# Nanobody recognition of a TUDOR domain-containing protein

The starting design was a 124-residue nanobody, modelled with its binding loops lying across the strands and adjoining loops of its target, the hypervirulence associated protein TUDOR domain-containing protein. All structures and binding effects described here were computed, not measured.

Target sequence: MAQRFKVGDHVTWNSEAGHVSGRIIRVHTSDTTYKGHNRRASKEEPQYEIKSDKTDHIAMHKDSALSQVDE

Starting nanobody: QVQLQESGGGLVQAGGSLRLSCATSTHLDSDYIMAWFRQAPGKEREFVAVLILILDYTDYANSVKNRFTISRDNAKNTVYLQMNSLKPEDTAVYYCAATEEAYDPDEPEEYDNWGQGTQVTVSS

Residues are numbered sequentially along each chain, not by an antibody scheme. I33 of the binder's CDR1 rested on target V7. From CDR2, I52 spanned target V7 and I25, Y57 covered I25, I54 and L55 lay against R23, and L55 also reached K51. From CDR3, E101 touched target K6, the backbones of A102 and Y103 hydrogen-bonded to those of target V7 and V27, and Y103 nestled among target Q3, F5, K6 and V27. Target R26 lay against binder P105 and formed salt bridges with binder D59, D104 and D106.

Each candidate was made from, and compared with, the best design so far, called the parent sequence.

## E101Y+P105Q

Binding was modelled for E101Y+P105Q, and the result was a large loss relative to the parent sequence. E101 had touched target K6 and P105 target R26, but the candidate could not be placed reliably. Removing proline may have loosened CDR3, although the bulky new tyrosine could also have been responsible.

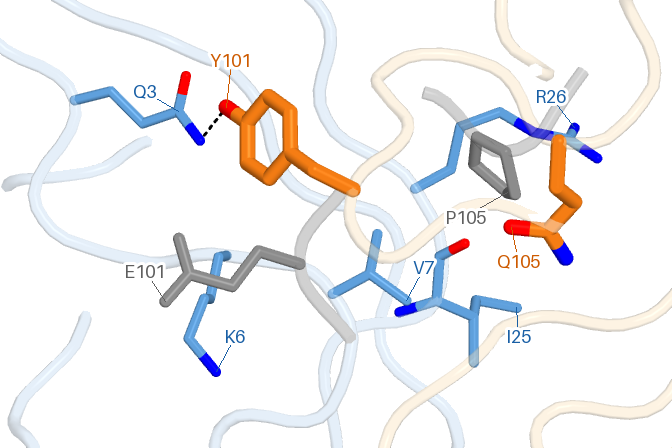
E101Y+P105Q near target K6, V7 and R26, with old side chains gray, new ones orange and target residues blue. Each close-up shows one of several predicted models, with close polar atoms joined by dashes; a bond that most other predictions lack is treated as absent in the text.

## A102Q+Y103I+D104Y+P105F

The sequence containing A102Q+Y103I+D104Y+P105F was predicted to bind far more loosely. This stretch had supplied backbone hydrogen bonds to target V7 and V27, an aromatic ring and a salt bridge to target R26. No dependable complex emerged to show which change mattered.

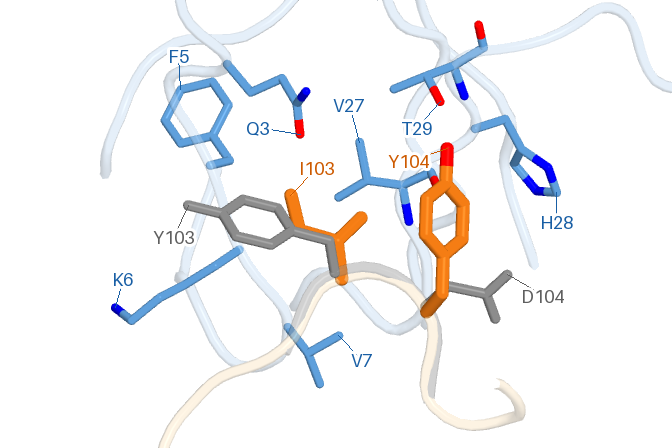
Y103I+D104Y, overlaid on the parent pose, near target Q3, F5, K6 and V27.

## I52V+Y57N+Y103R+D106L

Once I52V+Y57N+Y103R+D106L was made, the computed interaction was severely undermined. The mutations shrank the side chains covering target I25, removed an acidic partner of target R26 and put a positive charge where tyrosine had met target K6. Any of these might have hurt, but the binding geometry was unresolved.

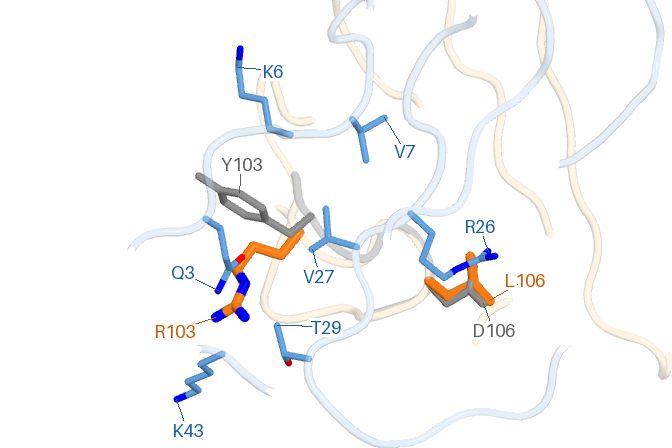
Y103R+D106L, overlaid on the parent pose, near target K6, R26 and V27.

## L55A+P105I

L55A+P105I was expected to weaken binding. A55 still touched target R23 but exchanged packing against target K51 for a backbone hydrogen bond. Binder D56 and Y57 also gained contact with that lysine, and I105 reached target V7 as well as R26. However, binder D104 lost its salt bridge to R26, and the added contacts apparently did not repay the losses.

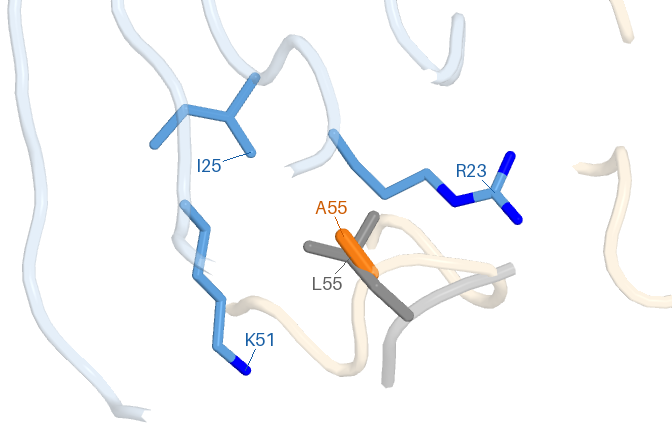
L55A beside target R23, I25 and K51.

## Y103G+D104N

For Y103G+D104N, the predicted result was a loss of binding. G103 kept the backbone hydrogen bond to target V27 but had no side chain to replace the ring. Neutral N104 lost the salt bridge and only grazed target R26, while CDR2 contacts also shifted. Backbone pairing seemed unable to compensate for the missing ring and charge.

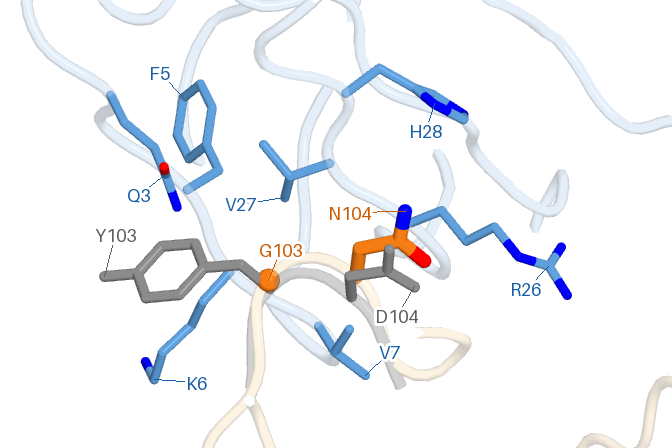
Y103G+D104N among target Q3, F5, K6, R26 and V27.

## Y103L+P105I

The sequence containing Y103L+P105I bound far more loosely in the prediction, with no trustworthy orientation. P105I had earlier been compatible with a defined complex, so suspicion fell on leucine as a poor substitute for the flat ring beside target Q3 and F5.

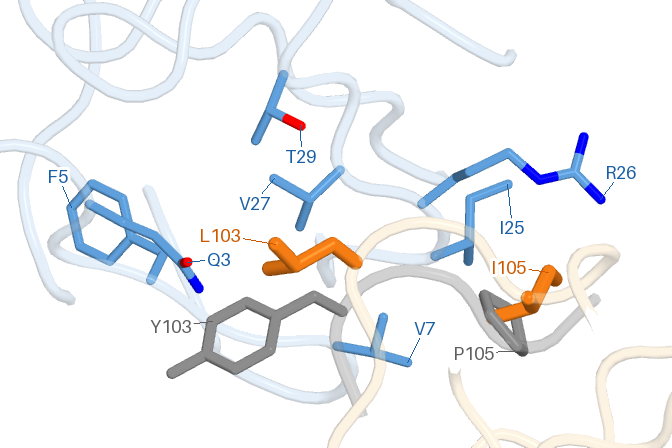
Y103L+P105I near target Q3, F5, R26 and V27.

## L55M+Y103F

With L55M+Y103F, the modelled interaction was essentially preserved. M55 kept target R23 and K51 and added I25, while F103 reproduced the tyrosine's contacts, suggesting that the hydroxyl contributed little. With no clear gain, the parent sequence was retained.

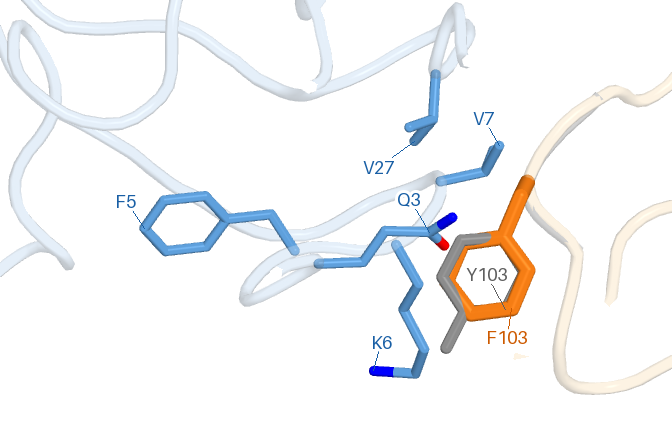
Y103F among target Q3, F5, K6 and V27.

## I33Y+L55W+Y57D+P105E

I33Y+L55W+Y57D+P105E was expected to weaken binding greatly, and no reliable complex was found. Large rings replaced the aliphatic groups on target V7 and R23, and acids replaced the residues lying on target I25 and R26. Crowding and lost nonpolar contact were both plausible causes.

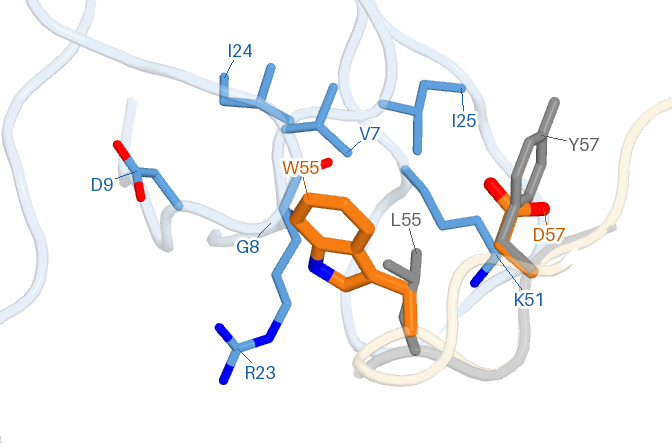
L55W+Y57D, overlaid on the parent pose, near target R23, I25 and K51.

## M34V+D106E

Binding was modelled for M34V+D106E, and the result was a gain. The longer E106 kept the salt bridge to target R26 and now also packed against it, although binder D59 lost its own bridge to that arginine. Position 34 made no persistent target contact before or after, but an indirect effect remained possible. This candidate became the parent sequence.

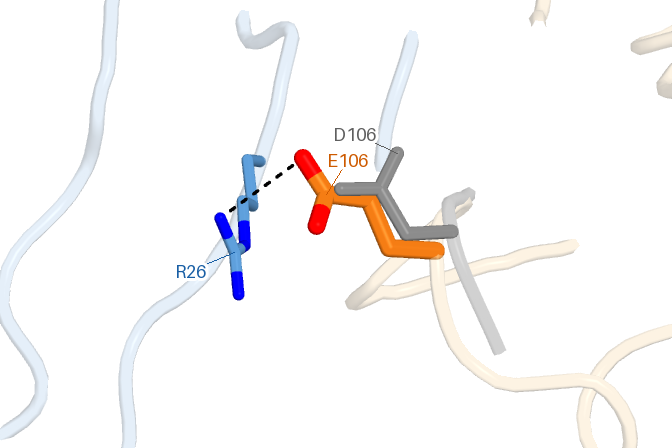
D106E beside target R26.

## L55M+E101H

The sequence containing L55M+E101H was predicted to bind about as tightly as its parent and was not adopted. M55 again reached target I25, and H101 touched target K6 as glutamate had, while binder E106 lost its packing against target R26. An acid at position 101 thus appeared dispensable.

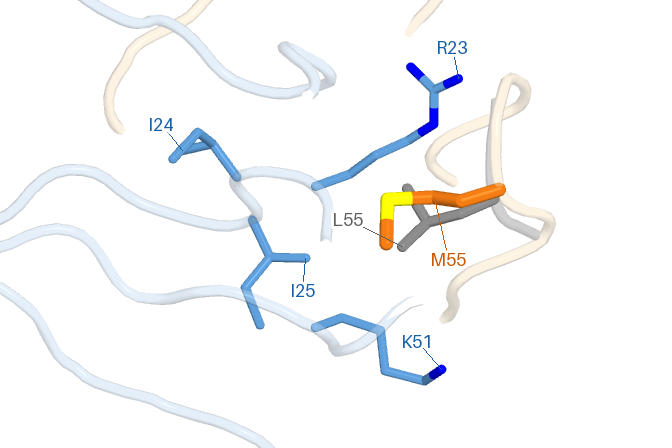
L55M beside target R23, I25 and K51.

## L55F+Y103H

Once L55F+Y103H was made, the predicted interaction was undermined. F55 touched the same target residues as the tolerated methionine. H103 held target K6 and V27 but lost Q3 and F5, which pointed to its smaller, more polar ring as the likelier cause.

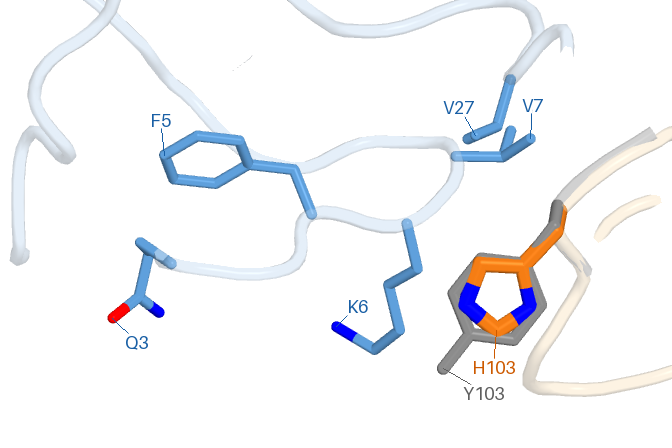
Y103H among target Q3, F5, K6 and V27.

## I33V+I52V+L55W+E101D

I33V+I52V+L55W+E101D was expected to weaken binding sharply. The side chains facing target V7, I25 and K6 were shortened, while the one facing target R23 and K51 grew much larger. The surfaces may no longer have matched, but the placement was too uncertain to tell.

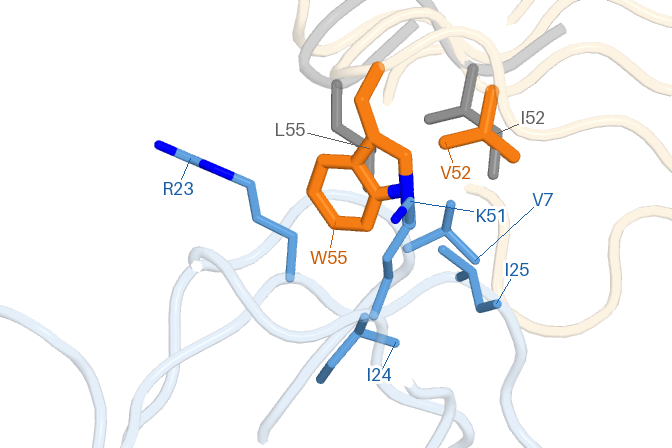
L55W+I52V near target V7, R23, I25 and K51.

## I52L+I54R+A102S+E106N

For I52L+I54R+A102S+E106N, the computed result was a loss of binding. L52 and S102 preserved the earlier contacts. R54, however, brought a positive charge close to target R23, and the short, neutral N106 scarcely reached target R26. Repulsion and the lost salt bridge offered the simplest explanations.

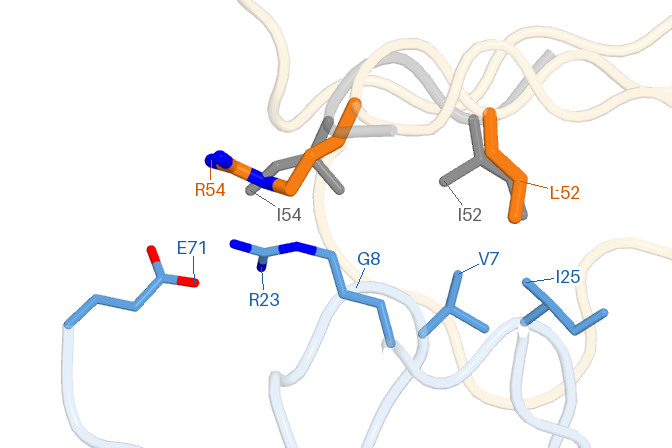
I52L+I54R near target V7, R23 and I25.

## D31S+T99V+A102I+E107R

The sequence containing D31S+T99V+A102I+E107R was predicted to bind more tightly. I102 kept the backbone hydrogen bond to target V7 and added nonpolar packing against it, a plausible source of the gain, even as binder D59 came near the like-charged target E49. The other mutations made no lasting target contact but could have acted through loop shape or charge. All four entered the parent sequence.

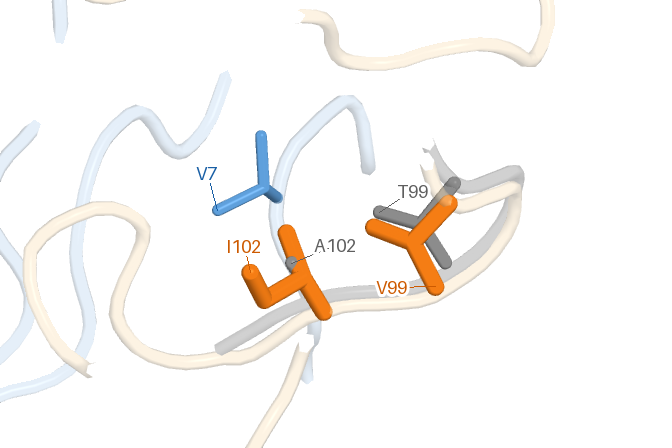
A102I+T99V near target V7.

## S30R+E100R+E106Q+Y111W

Once S30R+E100R+E106Q+Y111W was made, the modelled interaction was strengthened. Q106 still lay against target R26, with a hydrogen bond replacing the salt bridge, so reach and polarity seemed sufficient there. The other positions had no steady contact with the target, and the contacts did not explain the gain. This candidate became the parent sequence.

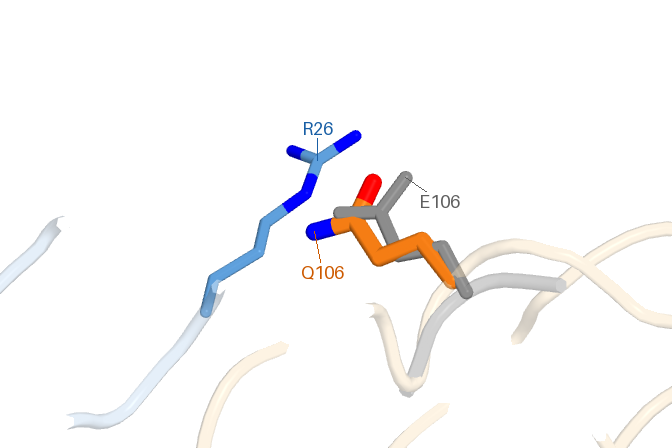
E106Q beside target R26.

## Y57F+D104P

Y57F+D104P was expected to weaken binding greatly, and the complex was poorly defined. Y57, which had lain on target I25 and K51, lost only its hydroxyl. D104P seemed the more disruptive change, since it removed the charge paired with target R26 and constrained the backbone next to binder Y103.

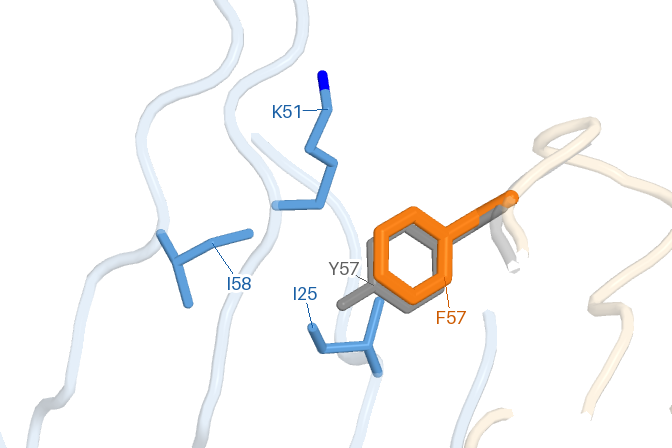
Y57F, overlaid on the parent pose, near target I25, K51 and I58.

## D104Y+P105Y

Binding was modelled for D104Y+P105Y, and the result was a large loss. Y104 reached target Q3, V27 and T29, Y105 hydrogen-bonded to target R26 and the I25 backbone, and binder D59 regained its salt bridge. Yet R26 lost both the D104 bridge and its contacts with binder Q106. The new interactions were apparently worth less than the arrangement they displaced.

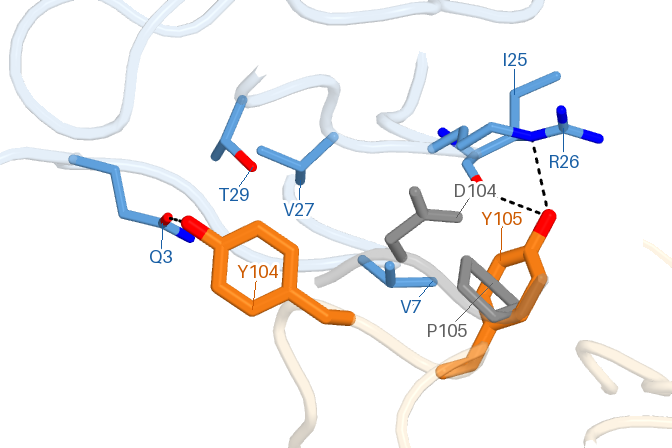
D104Y+P105Y among target Q3, I25, R26, V27 and T29.

## I52P+Y57W+E101D+Y103F

The sequence containing I52P+Y57W+E101D+Y103F was predicted to bind more loosely. W57, D101 and F103 kept their predecessors' contacts, but P52 lost target I25 and binder Q106 lost its hydrogen bond to target R26. Proline may have covered the nonpolar patch less well, though its effect was not isolated.

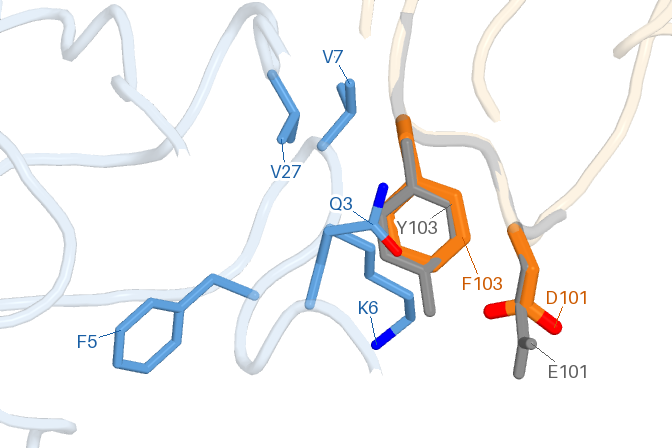
Y103F+E101D near target Q3, F5, K6 and V27.

## I33M+L55I+D104L+R107L

With I33M+L55I+D104L+R107L, the computed interaction was severely undermined, leaving no credible binding geometry. Leucine could not replace the D104 salt bridge to target R26, and the side chains facing target V7, R23 and K51 changed shape. R107 had only brushed target T29 and seemed a less likely cause.

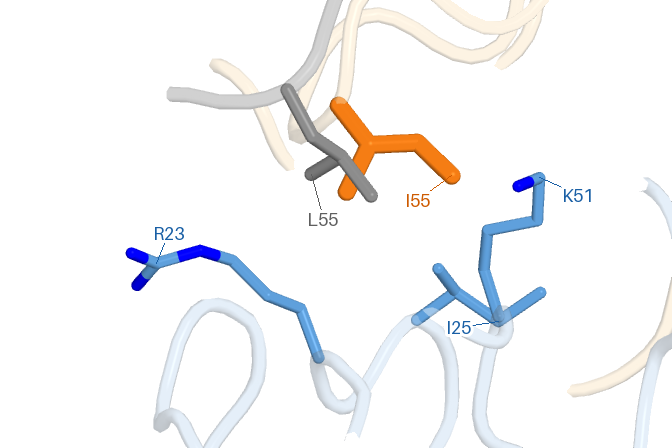
L55I near target R23, I25 and K51.

## What the target favored

The best design arose from S30R+E100R+E106Q+Y111W and was predicted to bind far better than the starting nanobody, with a confidently modelled interface. Relative to the start, it carried S30R+D31S+M34V+T99V+E100R+A102I+D106Q+E107R+Y111W.

Final sequence: QVQLQESGGGLVQAGGSLRLSCATSTHLDRSYIVAWFRQAPGKEREFVAVLILILDYTDYANSVKNRFTISRDNAKNTVYLQMNSLKPEDTAVYYCAAVREIYDPQRPEEWDNWGQGTQVTVSS

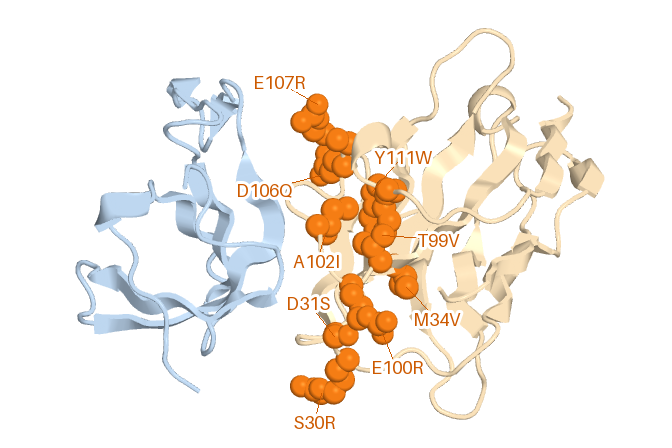
The final complex, with the target pale blue, the binder pale orange and side chains that differ from the start as orange spheres.

Because mutations always came in groups, preferences at single positions remained inferences. In the binder's CDR3, the predictions favored backbone pairing with target V7 and V27, supported by isoleucine at 102 and a six-membered aromatic ring at 103. Around target R26 they favored aspartate at 104, proline at 105 and a long polar residue, glutamine or glutamate, at 106.

Over target V7, I25, R23 and K51, the predictions favored keeping binder I33, I52, I54 and Y57, with leucine or methionine at 55. They disfavored candidates that placed a positive charge beside target R23, shrank or removed the ring at 103, or replaced D104 or P105, even when the replacements made new contacts.